# Side-chain changes in a minibinder against N-(5'-phosphoribosyl)anthranilate isomerase

The target was N-(5'-phosphoribosyl)anthranilate isomerase from Pseudomonadota, an enzyme of tryptophan biosynthesis. The binding site comprised its N-terminal strand, a neighboring helix, and a second strand nearer the C-terminus, with the surrounding loops.

Target sequence, possibly a single domain of the protein: MRTRVKICGITRRQDADFAVKSGVDAIGLVFYEPSPRAVTMAQAAAITAQLPPFVSVVGLFVDATPEKVLQTLEQVPLSLLQFHGNESAEYCAQFNMPYIKAVRMQTATDLIQAANHFSGASALLLDSYQQGVPGEPDRPLTGP

Starting binder, 63 residues: VDVVTIRVKRKSAKLKRKLRRLIRRLQRREYTAEEVEELAEEHLDEEDYEGVDVEAHPEVPLN

Predicted complex (target, then binder):
């Protein structure tokens, strides 16, 4: 099975169009206002309005209220949720949508523990690879 | 690894060609996390992206 590619931090329709033409499997939209890549619900709706089928649209949230997630789902055709904060497994599961949980990984044991805690997740996103710093695996990374 | 996420910078004017090459390279087969990092460094400069993340299925160990 081949690796799938997601481009995250899309803020403009032309960037989404480029990603799609490049053959990505998914685009990611950030709904976390402090992020330099954040989009509003209206911006996200405009970005996704004419996307072709078979490109997944992932919405990224950080400790959002359930109301914000639900409002976003009403306005933007998300196919997958990504939770990048300190959300519990119960919080993540409440939306009855496939989801990715971002976790900080220091060891293989951390990955096993996260997989057990978030057994309902479609995947875990391993935040520690953001820096690419060899020899310092305990160095925590911050999400978006 | 199952999925690679590339976090791109908004202002990189020359990112498009490099990124397209990386995307197509990553989609040719399944790569390990270490191989993904090497491919990203081979194809992109530090100013092109904020990070690369890997995703794995919760019940399957990383390769």
């Amino acid at each position: 099975m081949r690796t799938r590619v997601k481009i995250c931090g899309i803020t403009r329709r032309q960037d989404a169009d480029f990603a799609v033409k490049s053959g990505v499997d998914a685009i990611g939209l950030v709904f976390y206002e402090p992020s330099p890549r954040a989009v509003t619900m209206a911006q996200a709706a405009a970005i996704t309005a004419q996307l072709p089928p078979f490109v997944s649209v992932v919405g990224l949230f950080v400790d959002a209220t359930p109301e914000k997630v639900l409002q976003t789902l009403e306005q933007v055709p998300l196919s997958l949720l990504q939770f990048h904060g300190n959300e519990s497994a119960e919080y993540c599961a409440q939306f009855n949508m496939p989801y990715i949980k971002a976790v900080r990984m220091q060891t293989a044991t951390d990955l096993i523990q996260a997989a057990n805690h978030f057994s309902g997740a479609s995947a875990l996103l391993l935040d520690s690879y953001q820096q690419g710093v060899p020899g310092e695996p305990d160095r925590p990374l911050t999400g978006p | 690894v199952d999925v690679v996420t590339i976090r791109v910078k908004r202002k990189s004017a020359k990112l498009k060609r490099k990124l397209r090459r990386l995307i197509r390279r990553l989609q040719r087969r399944e790569y390990t996390a270490e191989e993904v990092e090497e491919l990203a460094e081979e194809h992109l400069d530090e100013e092109d992206y904020e990070g690369v993340d890997v995703e794995a299925h919760p019940e399957v160990p990383l390769n």

All structures and binding effects described here were predicted by computation, not measured in a laboratory.

In the starting model, the binder's first strand paired with target Arg4, Lys6 and Cys8. Its first helix lay against target Val5, Ile7, Phe18 and Ser22, and its second strand ran along target Leu124 to Leu126. Each variant was made from, and ranked against, the best design up to that point, called the working design.

## Arg20→Ala

The verdict on the Arg20→Ala variant was an equivalent predicted binder. Arg20, in the binder's first helix, had rested against target Ser22, which alanine hardly reached. That contact apparently contributed little. The starting sequence remained the working design.

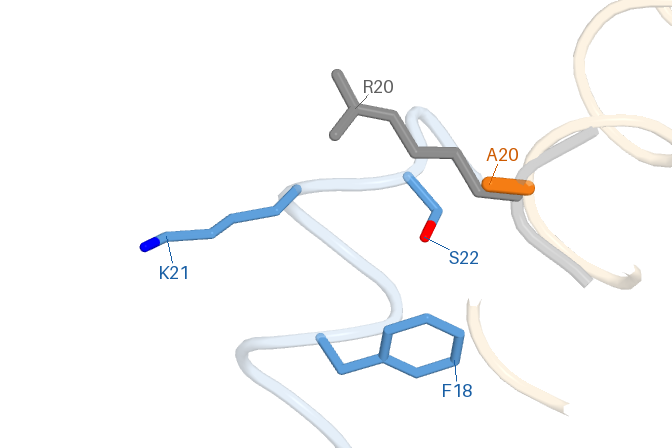
Arg20→Ala near target Phe18, Lys21 and Ser22, with the old side chain gray, the new one orange and target residues blue. Each close-up shows one of several predicted models, with close polar atoms joined by dashes; a bond that most other predictions lack is treated as absent in the text.

## Glu30→Leu

When it came to Glu30→Leu, predicted binding got much better. The glutamate, in a binder loop, had only grazed target Met1, Arg2 and Thr3, forming no salt bridge with the arginine. Leucine settled against Met1 and Arg2, although binder Pro58 lost contact with target Ala121 and Ala123.

Methionine and the stem of arginine both offer nonpolar surface, which plausibly suited leucine better than a carboxylate that prefers water. Leu30 was carried forward.

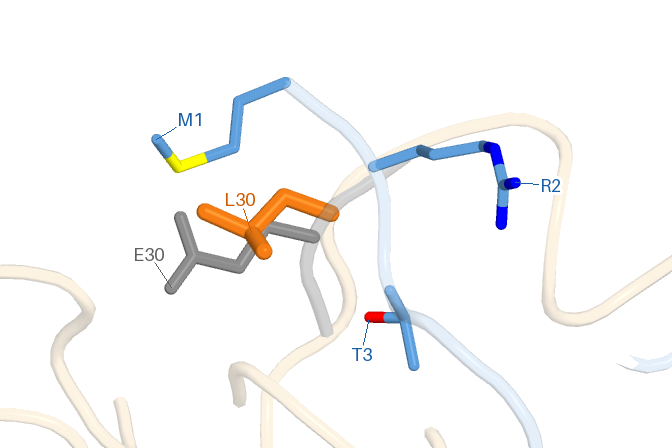
Glu30→Leu beside target Met1, Arg2 and Thr3.

## Arg20→Met

With Arg20→Met set against the working design, the predicted advantage went to the working design. Methionine kept the contact with target Ser22 and added one with Phe18. Farther off, the backbone of binder Arg29 gained a hydrogen bond to target Thr3, while binder Leu30 came away from target Arg2. That loss may have mattered, but the contacts gave no clear explanation. Arg20 stayed.

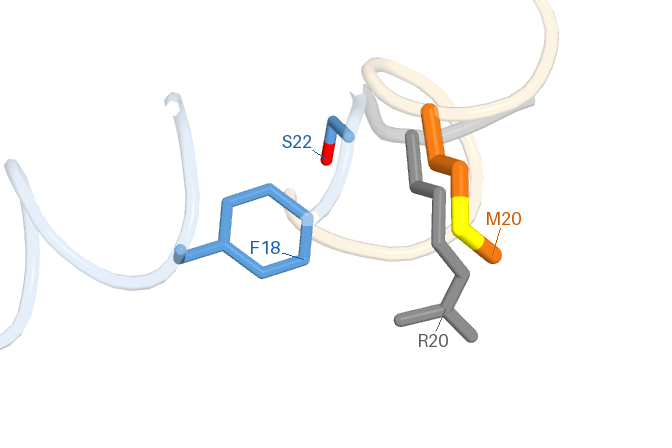
Arg20→Met with target Phe18 and Ser22.

## Leu26→Gln + Glu34→Asn

The binder was changed by Leu26→Gln + Glu34→Asn, and the computed outcome for binding was a steep decline. Leu26, in the first helix, had leaned on target Val5, whereas Glu34, in the second, had no consistent target contact. The variant could not be placed reliably on the target, so its contacts were unknown.

Putting a polar amide against valine was a plausible cause, but asparagine also favors helices less than glutamate does. The effects could not be separated, and neither mutation was kept.

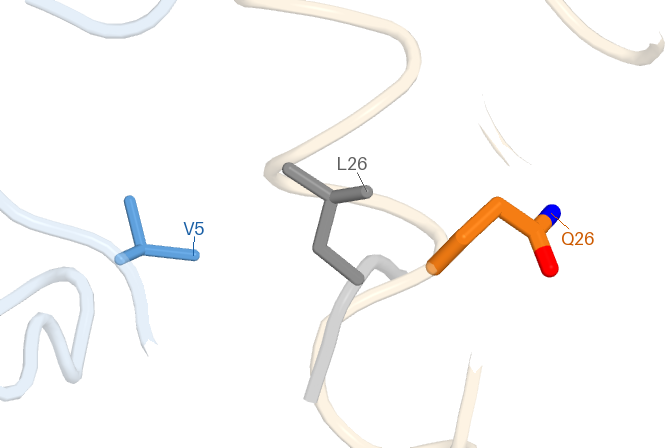
Leu26→Gln next to target Val5.

## Thr5→Ile + Ala33→Pro

Built from the working design, the Thr5→Ile + Ala33→Pro variant was predicted to be the stronger binder. Thr5, in the first strand, had both touched and hydrogen-bonded to target Lys6. Isoleucine gave up that bond but lay against both Lys6 and Leu125 of the target. Position 33, in the second helix, had no steady target contact before or after.

The binder also shifted. Its Ile6, Val8 and Leu19 left target Ile7, Ile6 met target Val5, and its Lys11 came against target Arg12. Isoleucine suits strands and adds nonpolar surface, while proline can stabilize the start of a helix, so either could have helped. Both were carried forward.

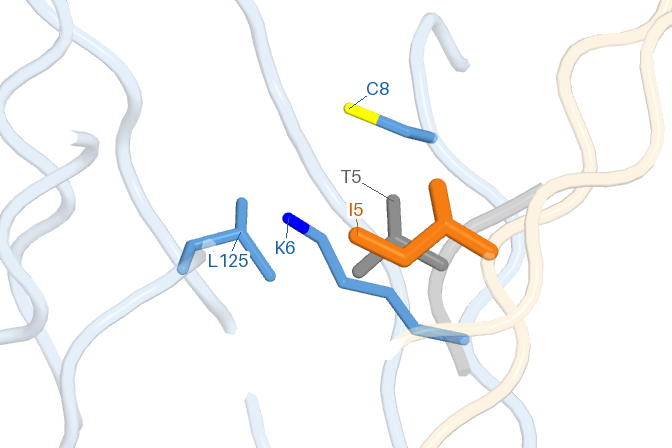
Thr5→Ile among target Lys6, Cys8 and Leu125.

## Leu30→Glu

The bottom line on Leu30→Glu was far poorer predicted binding. This reversal exchanged leucine's packing against target Arg2 for glutamate's glancing contact with target Met1, Arg2 and Thr3. It supported the earlier inference that glutamate suited this loop poorly, even after the binder had shifted. Leu30 was retained.

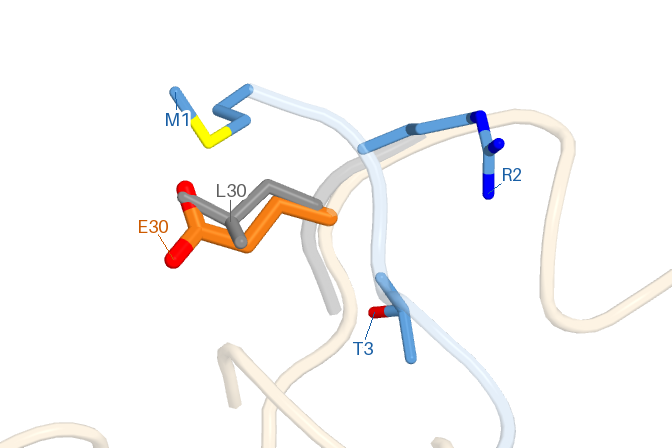
Leu30→Glu beside target Met1, Arg2 and Thr3.

## Lys11→Met

For the Lys11→Met variant, the computed verdict was an improved binder. Lys11, in the loop after the first strand, had formed a salt bridge with target Asp15 but also pressed against the positively charged target Arg12. Methionine instead lay against target Asp15 and Phe18. Binder Val8 gained a backbone hydrogen bond with target Cys8, and binder Ile6 regained contact with target Ile7 as binder Ile23 lost it.

Relief of charge repulsion, together with packing against an aromatic ring, probably outweighed the lost salt bridge. Met11 joined the working design.

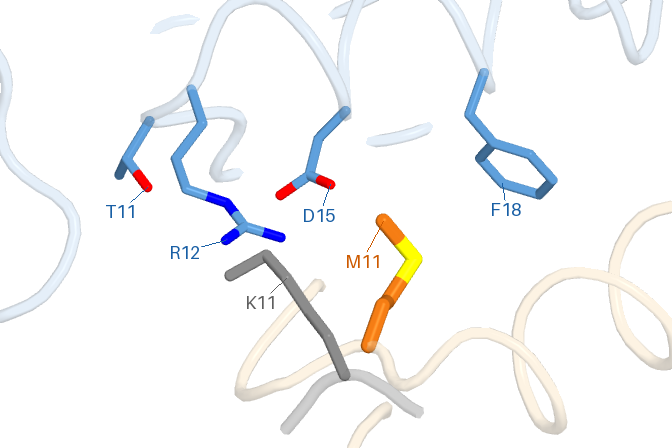
Lys11→Met with target Thr11, Arg12, Asp15 and Phe18.

## Arg20→Ala, with Met11 present

As for Arg20→Ala in this newer background, predicted binding stayed about where it was. The arginine's contact with target Ser22 again dwindled, leaving alanine just brushing Ser22 and Phe18. The long side chain still seemed dispensable, but removing it brought no gain, so Arg20 remained.

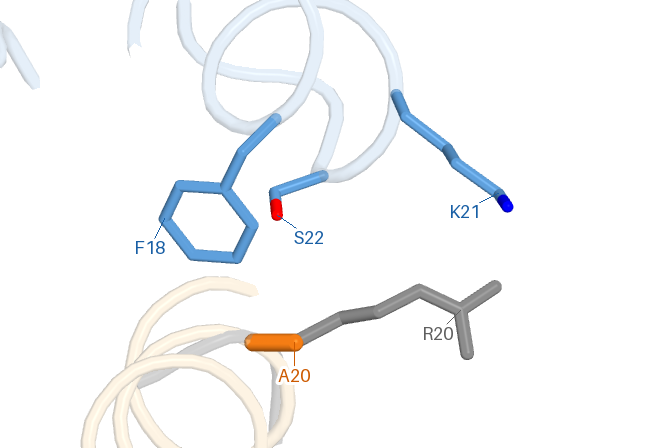
Arg20→Ala near target Phe18, Lys21 and Ser22.

## Leu26→Phe

Leu26→Phe against the working design was a tie in predicted binding. Phenylalanine covered target Val5 as leucine had, suggesting that this helix position had room for a larger hydrophobic group. Elsewhere, binder Pro58 gained contact with target Leu126 and binder Leu30 lost contact with target Arg2. Leu26 was kept.

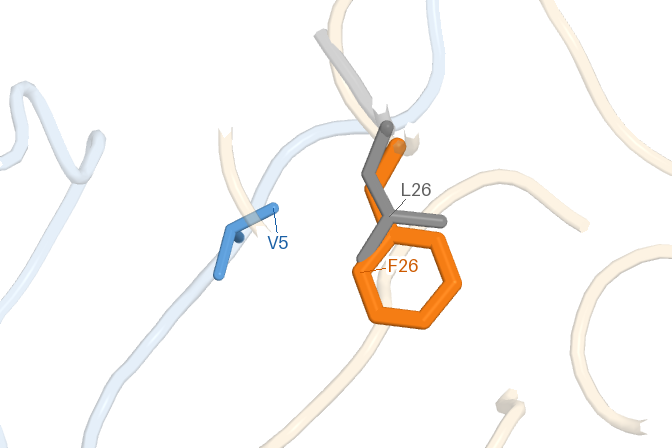
Leu26→Phe next to target Val5.

## Gln27→Leu

The mutation Gln27→Leu was made, and the result was a large decline in predicted binding. Gln27, in the first helix, had fitted against target Arg2 and Val5 while hydrogen-bonding to target Asp25 and the backbone of Gly23. Leucine touched Val5 and Gly23, but its side chain could form neither bond.

The binder moved, and its Arg29 lost backbone pairing with target Thr3. Binder Ile6 and Arg20 also parted from target Ile7 and Ser22, respectively. The glutamine amide probably anchored the helix in a way that a similarly sized hydrocarbon could not. Gln27 stayed.

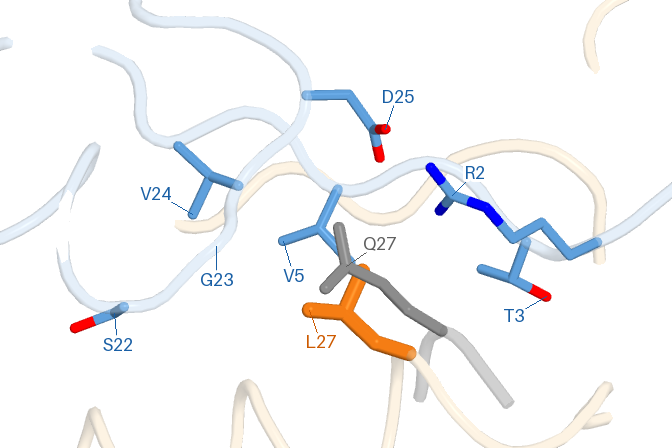
Gln27→Leu among target Arg2, Val5, Gly23 and Asp25.

## Val8→Ile + Leu30→Arg

The Val8→Ile + Leu30→Arg variant was modelled as neither a stronger nor a weaker binder than the working design. In the first strand, Ile8 preserved the backbone bond with target Cys8 and reached target Ile7. Arg30 gave up leucine's packing against target Arg2 and only skimmed the target's N-terminus. Binder Ile6 lost contact with target Ile7, and binder Met11 with target Asp15.

A gain at position 8 may have offset a loss at 30, or arginine may simply have been tolerated better than glutamate there. Neither mutation was tested alone, and neither was kept.

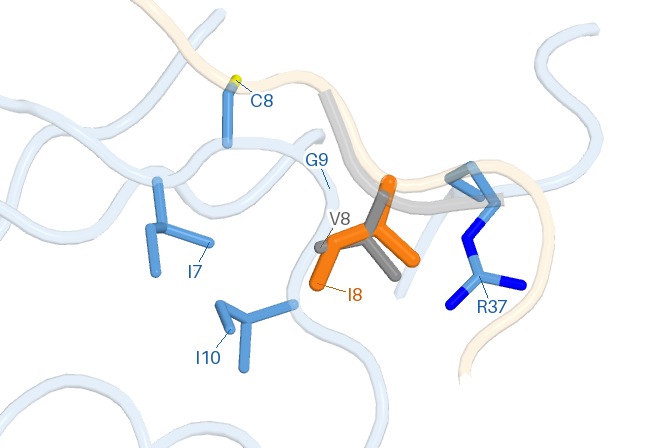
Val8→Ile near target Ile7, Cys8, Gly9, Ile10 and Arg37.

## Pro58→Ser

The upshot of Pro58→Ser was improved predicted binding. Pro58, in the second strand, had scarcely met target Leu126. Serine sat against it and formed a backbone-to-backbone hydrogen bond. Binder Asn63 also gained a hydrogen bond to the backbone of target Ala121. On the other hand, binder Arg7 approached the like-charged target Arg37, and binder Ile5 and Ile6 lost packing with target Leu125 and Ile7, respectively.

Proline has no backbone NH and fits poorly into regular strands, so the benefit probably came from freeing the backbone to pair. Ser58 was carried forward.

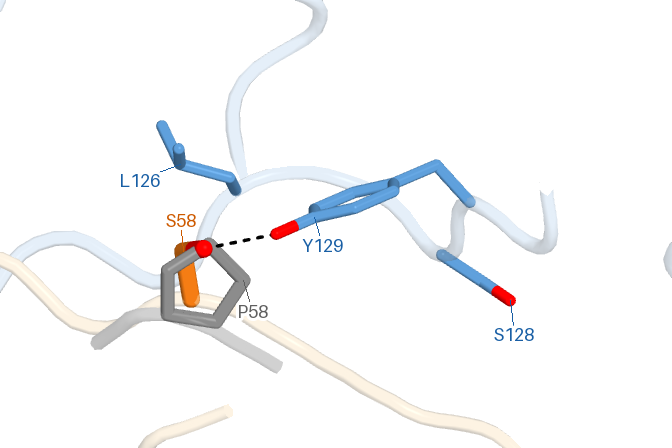
Pro58→Ser with target Leu126, Ser128 and Tyr129.

## Arg28→His

On Arg28→His, the predicted verdict was an equivalent binder. Both residues, at the end of the first helix, made only marginal contact with target Arg2, which probably explained the indifference. Binder Leu30 picked up target Met1, while binder Arg7 and Tyr31 lost hydrogen bonds to target Gly143 and Thr3, respectively. Arg28 remained.

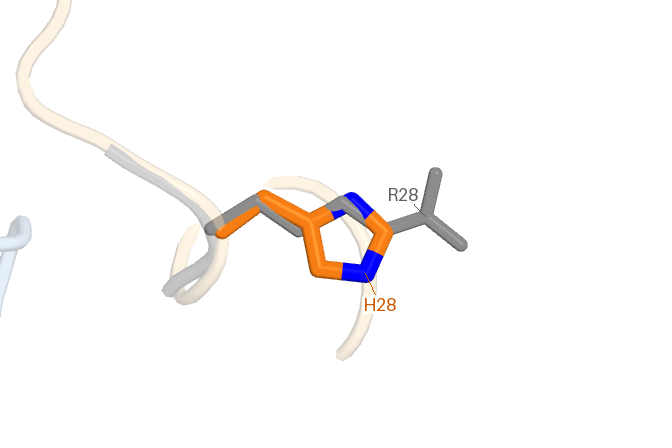
Arg28→His, with no target residue near enough to be drawn.

## Leu19→Phe

When it came to Leu19→Phe, modelled binding got worse. Either side chain reached from the first helix to target Phe18. With phenylalanine, however, binder Arg20 left target Ser22, binder Ile23 left target Val5, and binder Tyr31 lost its bond to target Thr3. Binder Lys9 gained hydrogen bonds to target Thr11 and Pro36, but binder Arg10 drew close to the like-charged target Arg12.

The bulkier ring may have disturbed the seating of the helix. Leu19 was retained.

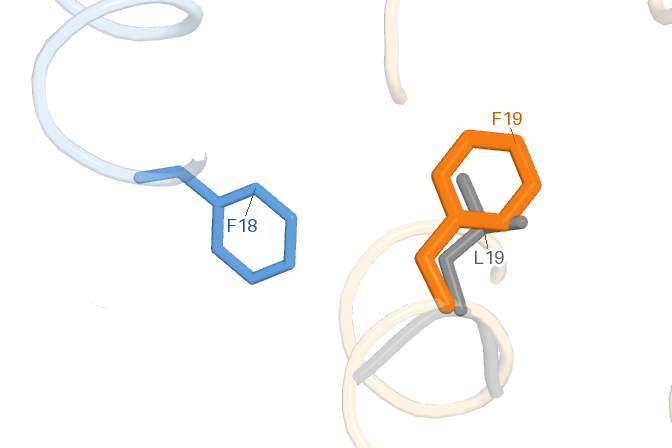
Leu19→Phe beside target Phe18.

## Ser58→Ala

Between Ser58→Ala and the working design, computed binding was a tie. Alanine preserved both the packing and the backbone bond with target Leu126, and the backbone of binder Ala56 gained a hydrogen bond to target Ser128. The hydroxyl thus appeared unnecessary, consistent with the earlier gain having come from removing proline. Ser58 stayed.

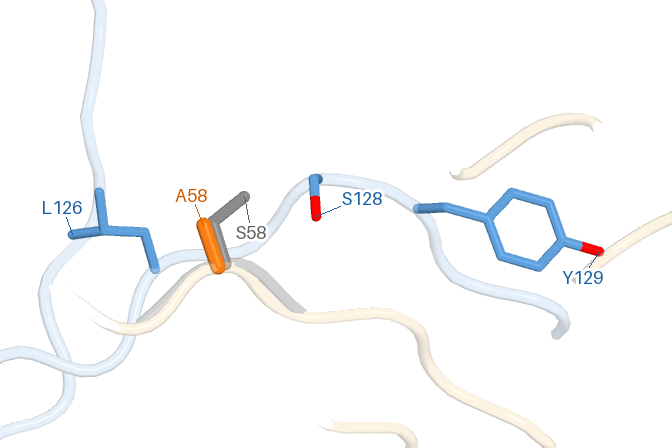
Ser58→Ala with target Leu126, Ser128 and Tyr129.

## Ala56→Ile + Ser58→Val

The second strand was changed by Ala56→Ile + Ser58→Val, and the predicted outcome for binding was a decline. Ala56 had lightly touched target Ser128 and Tyr129, whereas isoleucine rested against Tyr129. Val58 still contacted target Leu126 but lacked the backbone bond. New packing appeared elsewhere, including binder Val8 against target Gly9 and binder Glu55 against target Leu141.

The added bulk may have hindered strand pairing, although neither mutation could be blamed individually. Both were dropped.

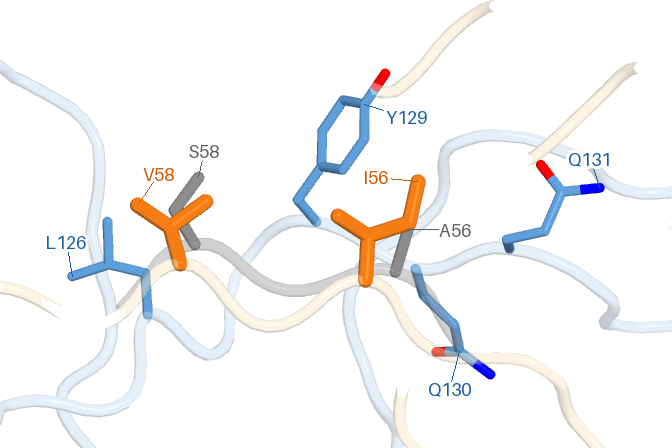
Ala56→Ile + Ser58→Val near target Leu126, Tyr129, Gln130 and Gln131.

## The final design and what the target favored

The best design overall carried Thr5→Ile + Lys11→Met + Glu30→Leu + Ala33→Pro + Pro58→Ser. It ranked far above the start in predicted binding, and its interface was modelled with confidence.

Final sequence: VDVVIIRVKRMSAKLKRKLRRLIRRLQRRLYTPEEVEELAEEHLDEEDYEGVDVEAHSEVPLN

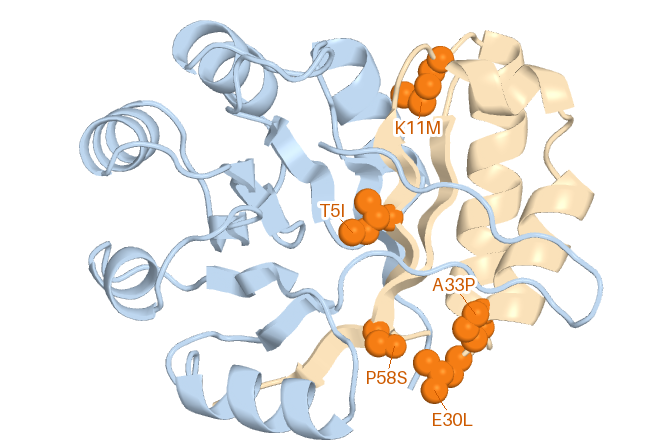
The final complex, with the target pale blue, the binder pale orange and side chains that differ from the start as orange spheres.

The predictions favored a binder that paired its backbone with both target strands. Binder residues 2, 4, 6 and 8 bonded along target Arg4 to Cys8, and residues 58, 60 and 62 along target Leu126 to Ser122. Position 58 did best with a small residue bearing a backbone NH, either serine or alanine. Ile5, against target Lys6, was favored together with Pro33.

Among the other binder side chains, the models favored glutamine at 27 for its hydrogen bonds to target Gly23 and Asp25, leucine at 30 against target Arg2, and uncharged methionine at 11 beside target Phe18. Leucine or phenylalanine served at 26 over target Val5, while position 20 tolerated alanine and 28 tolerated histidine.

The predictions argued against glutamate at 30, leucine at 27, proline at 58, lysine at 11 and the Gln26 and Asn34 combination. Extra hydrophobic bulk was no general remedy either: Phe19, Met20 and the Ile56 and Val58 pair all lowered predicted binding, each while giving up contacts the binder already had.